# Design review: a minibinder against ribosomal protein uS9

The target was small ribosomal subunit protein uS9 from Lawsonia intracellularis.

Target sequence: MSTEFNYATGRRKTAVARTRLYPGNGTIKINGRPLENYFPRKSLQMIIRQPLVHTKLLDKYDIKINVSGGGVSGQAEAVRHGISRALLEVNPELRSLLKPVGFLTRDARQKERKKYGLRAARAKYQYSKR

Starting binder sequence: MLSRFEQFKQALIASFKMAKKEGLSADEFNEVLFKQMKAYGREVIKAGEKYDEDEAQKVVEELAEKYEKDLAAEQ

Here is the predicted structure of the unmutated complex.
């Protein structure tokens, strides 16, 4: 009873996030560590929480993730993807909220990433000077 | 139902509010905006749609500017 969960795998580049979603009160553990401990950079913490914030479910589930491979940024995106897919296992109606903003989309091949990455890099550079 | 672009804007607005609550620096919030713009762009291209980078970048720039103004006003 207390061990039932919804499961999904998230992926980004070579990073894989095996994601288990339990009914709960909003705790997130990654490789046995609290979210803030595993990912001390606040931007990545927020990337991971985005699907839960967008669906207004931030405090509804306890989430346990085993992540491996890739770099730290790729792991955070894999975790976001895994949480988003696990949410779909709980409620398929959430697809209309999660898909349009790219939370269910795996990384494109390198050529496609370069195409829109150039525009995003320009935006980041401009705002870092303020 | 909101369009893909409108949902992108709503996701960024939610991130803005959360970033203020969590105390992200301007640089940290810019990283969130950048990654979300990339995720949105990947989804638009995967869907076979024409990706309007200038439109997406305008939303990102407006929120980044507002975030910096709000941080300055809190001091």
């Amino acid at each position: 009873m207390s061990t039932e969960f919804n499961y999904a795998t998230g992926r980004r580049k070579t990073a894989v996030a095996r994601t288990r979603l339990y009914p709960g009160n909003g705790t997130i553990k990654i490789n046995g560590r609290p979210l803030e401990n595993y990912f001390p950079r606040k931007s990545l913490q927020m990337i991971i929480r985005q699907p839960l914030v967008h669906t207004k479910l931030l405090d509804k589930y306890d989430i346990k993730i085993n992540v491996s491979g890739g770099g730290v940024s790729g792991q955070a995106e894999a975790v976001r993807h895994g949480i988003s897919r696990a949410l779909l296992e709980v409620n398929p109606e959430l697809r209309s909220l999660l898909k349009p903003v790219g939370f269910l989309t795996r990384d494109a091949r390198q050529k496609e990433r370069k195409k829109y990455g150039l525009r995003a890099a320009r935006a980041k550079y401009q705002y870092s000077k303020r | 139902m909101l369009s893909r672009f409108e949902q992108f804007k709503q996701a960024l607005i939610a991130s803005f509010k959360m970033a203020k609550k969590e105390g992200l620096s301007a640089d940290e919030f810019n990283e969130v905006l950048f990654k979300q713009m990339k995720a949105y762009g990947r989804e638009v291209i995967k869907a076979g749609e024409k990706y309007d980078e200038d439109e997406a970048q305008k939303v990102v720039e407006e929120l980044a500017e507002k975030y910096e103004k709000d941080l300055a006003a809190e001091q």

All structures and outcomes here were computed predictions, and none was confirmed by experiment.

## E to W at position 31

With E to W at position 31, the binder's predicted affinity fell. In helix 2, E31 had formed a salt bridge with target R41 and a hydrogen bond to target S43. Tryptophan gave up both and lay against target S43, L44, I47 and K115 in a shifted pose. The added packing apparently could not replace the polar pairing, and the starting design remained the incumbent.

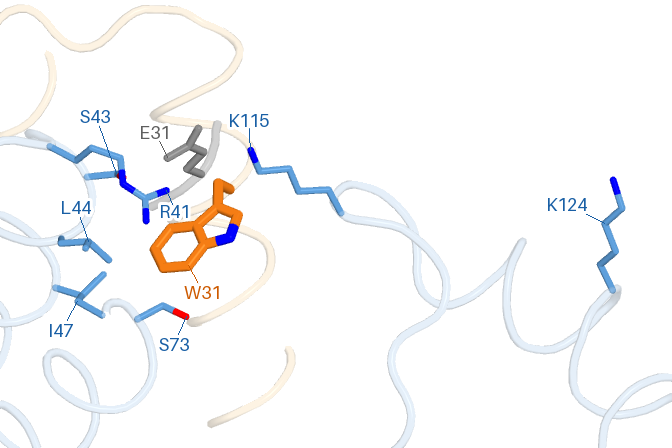
E to W at position 31, with the old side chain gray, the new one orange, and target residues including R41, S43 and I47 blue. Each close-up shows one of several predicted models, with close polar atoms joined by dashes; only those that persist from model to model count as bonds in the text.

## I to E at position 45

The predicted verdict on I to E at position 45 was an impaired binder. The helix 2 isoleucine had rested on target Y116, whereas glutamate paired with target R109 and R113 as the binder moved. A nonpolar contact with the ring was probably worth more than salt bridges that must compete with water. I45 was retained.

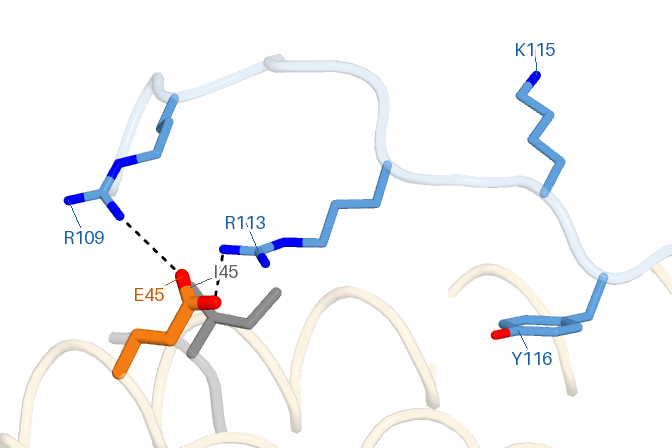
I to E at position 45, with target R109, R113 and Y116.

## E to Q at position 65

Taken alone, E to Q at position 65 was predicted to bind about as tightly as the incumbent. Although the pose changed, neither side chain held a steady target contact from this helix 3 site, which may explain why removing the charge mattered little. The substitution was not kept.

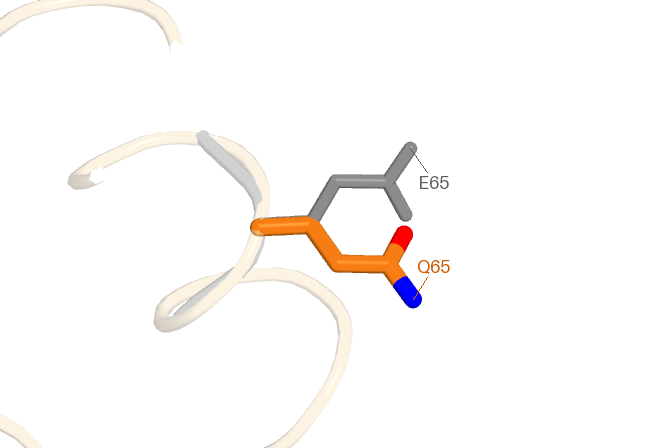
E to Q at position 65, with the old binder laid onto the new pose and no target residue near enough to draw.

## Q to V at position 7

When the binder carried Q to V at position 7, its modelled affinity rose sharply. In helix 1, glutamine had touched target P100 and hydrogen-bonded to the backbone of target S96. Valine lost that bond but nestled against both L97 and P100 of the target, and the adjusted pose brought binder A11 against target H54. A compact hydrophobic side chain seemed a better match for this nonpolar patch. The variant became the incumbent.

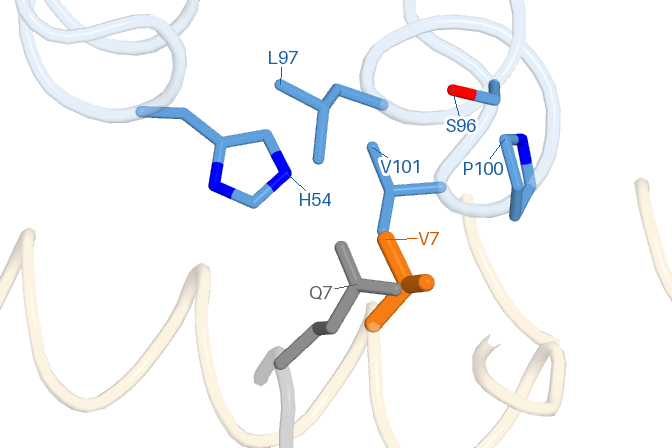
Q to V at position 7, with target H54, S96, L97 and P100.

## E to Y at position 22

For E to Y at position 22, the computed verdict was an equivalent binder. This helix 1 residue kept its backbone hydrogen bond to target K42, while its salt bridge with target R49 gave way to packing against the same arginine. The trade appeared roughly even, though the pose and other contacts also changed. E22 stayed.

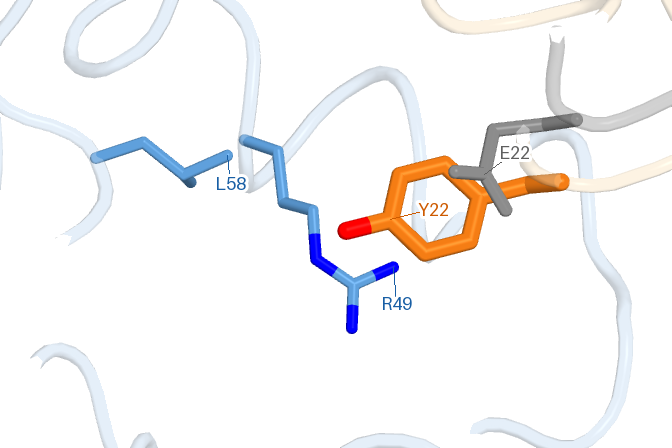
E to Y at position 22, with target R49 and L58.

## M to L at position 18

On its own, M to L at position 18 was expected to bind more tightly than the incumbent. Methionine had reached from helix 1 to target M46, V53 and L58. Leucine kept the first two and exchanged L58 for target R49, while binder A14 settled against target V53. The shorter, branched side chain may have let the helix seat more snugly. L18 was carried forward alongside V7.

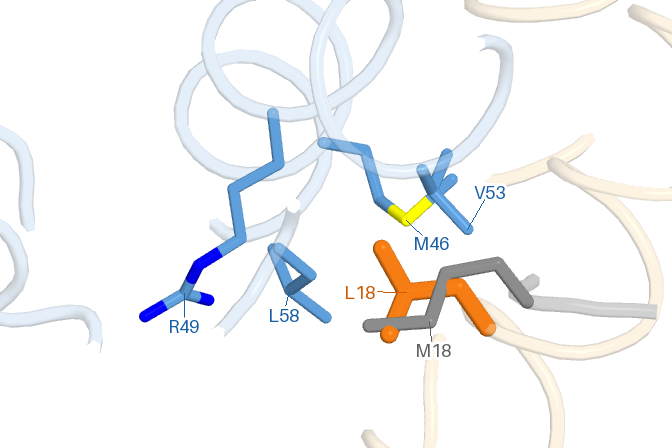
M to L at position 18, with target M46, R49, V53 and L58.

## Q to D at position 57

With Q to D at position 57, predicted affinity dropped steeply. The helix 3 glutamine had only grazed target G117 through A120, while aspartate made a salt bridge with target R122. These contacts did not explain the loss. Aspartate's poor helix propensity was one possible cause. The substitution was rejected.

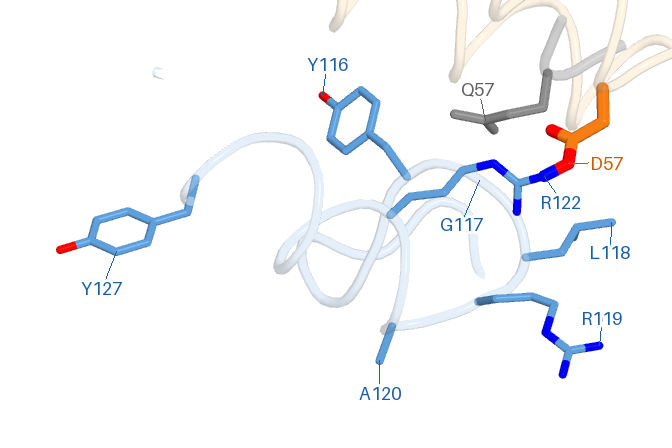
Q to D at position 57, with target G117 through A120 and R122.

## F to I at position 34

The modelled verdict on F to I at position 34 was an equivalent binder. The helix 2 phenylalanine had leaned on target L118, and isoleucine met target A120 and A121 instead. One nonpolar contact seemed to stand in for another, and the incumbent was unchanged.

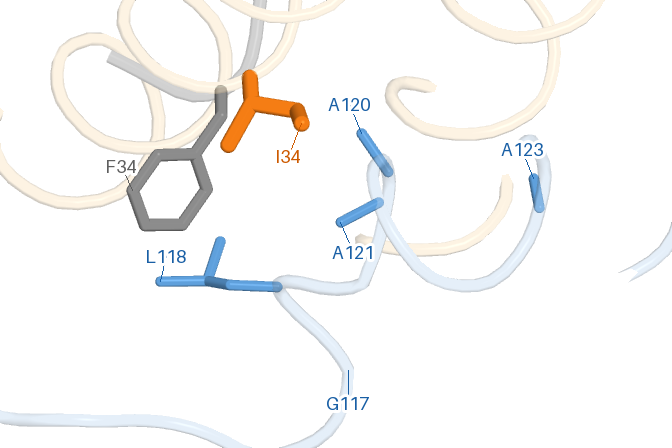
F to I at position 34, with target L118, A120 and A121.

## A to E at position 39

Taken alone, A to E at position 39 was predicted to bind more tightly than the incumbent. Alanine had scarcely reached target V101 from helix 2. In a shifted pose, glutamate formed a salt bridge with target R80. It plausibly helped by supplying a countercharge without sacrificing useful packing, particularly as binder K35 now lay near that arginine too. E39 joined V7 and L18 in the incumbent.

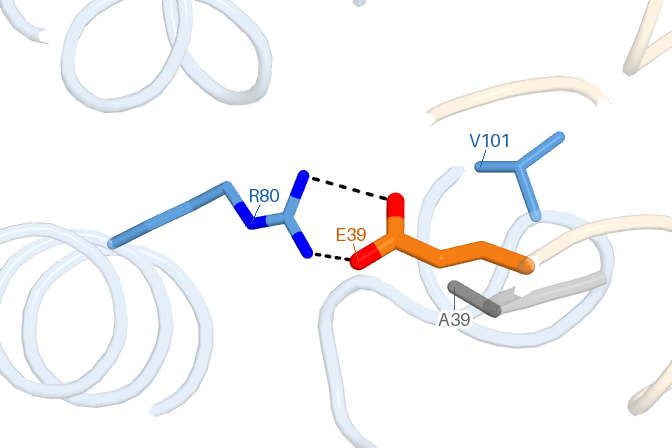
A to E at position 39, with target R80 and V101.

## V to H at position 60

When the binder carried V to H at position 60, its computed affinity held steady. Valine in helix 3 had no lasting target contact, whereas histidine touched target Y125. Losses elsewhere, including the hydrogen bond from binder S15 to target Q50, may have offset the gain. V60 was retained.

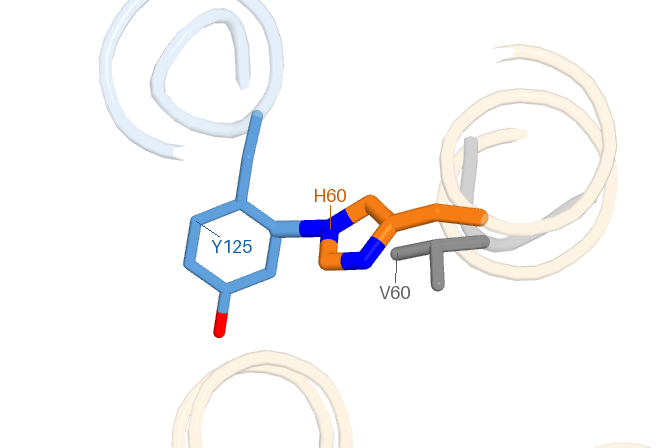
V to H at position 60, with target Y125.

## Q to Y at position 36

For Q to Y at position 36, the predicted verdict was an impaired binder. From helix 2, glutamine had hydrogen-bonded to target Q50 and the backbone of target V101 while resting on target F103. Tyrosine lay against target V101 and F103 but made neither bond, and the pose moved. The site appeared to need the amide's hydrogen bonds more than extra aromatic surface, so Q36 stayed.

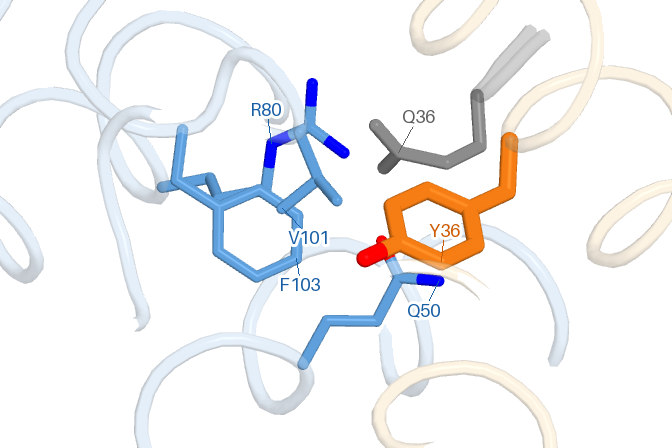
Q to Y at position 36, with target Q50, V101 and F103.

## A to Y at position 19

By itself, A to Y at position 19 was expected to bind far less tightly than the incumbent. The helix 1 alanine had sat against target M46. The variant could not be placed reliably on the target, so its contacts were unknown. A ring may simply have been too large for the space a methyl group had filled. The substitution was discarded.

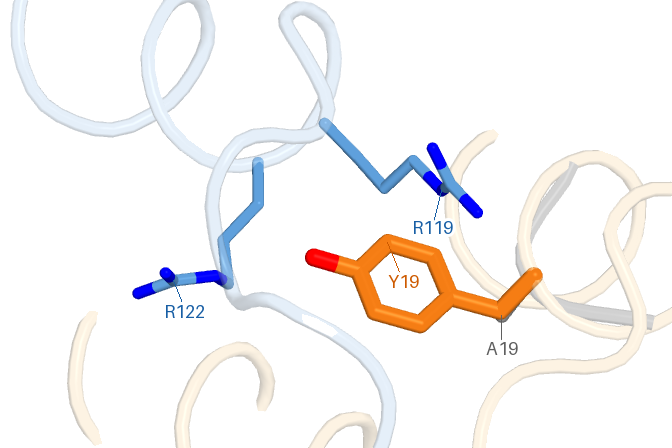
A to Y at position 19, with the old binder laid onto the new pose and target R119 and R122 drawn.

## Q to K at position 57

With Q to K at position 57, modelled affinity stayed about level. In this incumbent, glutamine touched target R122, while lysine found no steady partner. That contact therefore looked dispensable, suggesting that the earlier penalty came from introducing aspartate more than from losing glutamine. Q57 was kept.

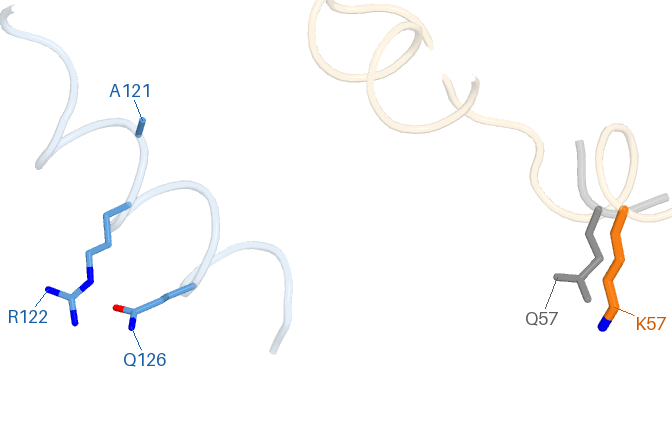
Q to K at position 57, with target A121, R122 and Q126.

## F to Y at position 34

The computed verdict on F to Y at position 34 was an equivalent binder. F34 had no persistent target contact in this incumbent. Tyrosine lay against target K124, Y127 and S128 and hydrogen-bonded to the backbones of the latter two. As with isoleucine, new contacts near the target's C-terminus brought no advantage, perhaps because that segment is mobile. The incumbent stood.

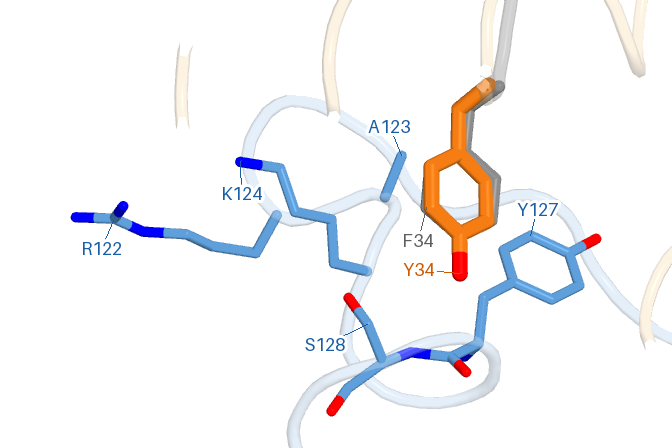
F to Y at position 34, with target K124, Y127 and S128.

## E to T at position 65

Taken alone, E to T at position 65 was predicted to bind about as tightly as the incumbent. Threonine gained a hydrogen bond to target K124 where glutamate had no stable partner. Together with the glutamine variant, this suggested that the position contributed little. E65 remained.

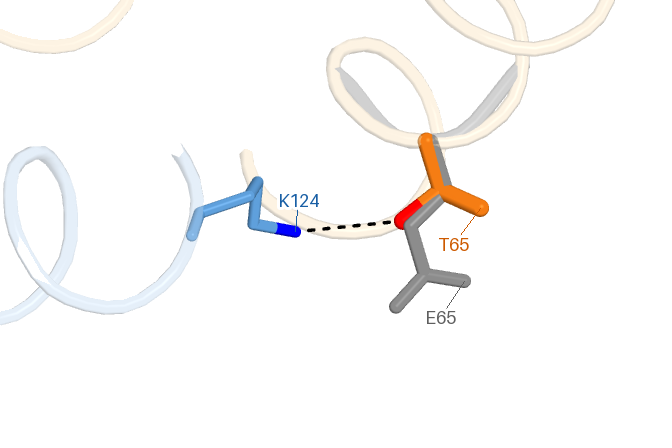
E to T at position 65, with the old binder laid onto the new pose and target K124 drawn.

## G to Y at position 23

When the binder carried G to Y at position 23, its expected affinity held steady. The pose shifted, but this loop residue kept its backbone hydrogen bond to target K42, which presumably needed no particular side chain. The substitution was not adopted.

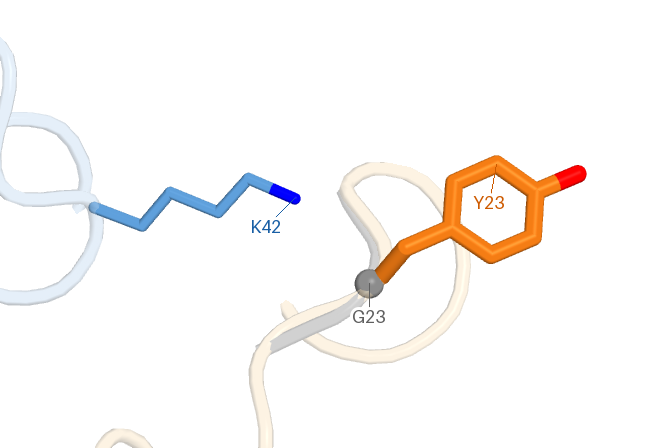
G to Y at position 23, with target K42.

## The resulting design

The best design combined Q to V at position 7, M to L at position 18 and A to E at position 39. It was predicted to bind far better than the start, with a confidently modelled interface.

Final binder sequence: MLSRFEVFKQALIASFKLAKKEGLSADEFNEVLFKQMKEYGREVIKAGEKYDEDEAQKVVEELAEKYEKDLAAEQ

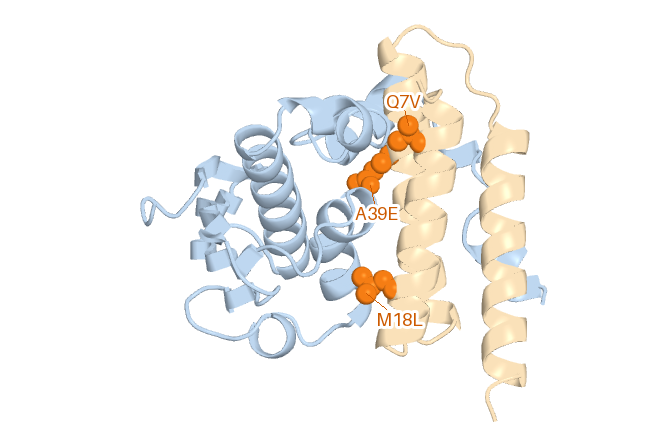
The whole final complex, with the target pale blue, the binder pale orange and the substituted side chains V7, L18 and E39 as orange spheres.

## What the target wanted from a binder

Binder helices 1 and 2 carried most of the interface. On helix 1, the predictions favored compact nonpolar side chains: valine at 7 against target L97 and P100, leucine at 18 against target M46, R49 and V53, and alanine at 19 against target M46.

On helix 2, they favored glutamates at 31 and 39 facing target R41 and R80 respectively, glutamine at 36 bonding to target Q50 and the V101 backbone, and hydrophobic isoleucine at 45 against target Y116 and L118.

The predictions argued against bulky aromatics at binder positions 19, 31 and 36, glutamate at 45 and aspartate at 57, even though both acids found salt bridges. Binder positions 22, 23, 34, 60 and 65 tolerated the substitutions tried without benefiting, and extra contacts with the target's C-terminal segment were no reliable route to tighter predicted binding.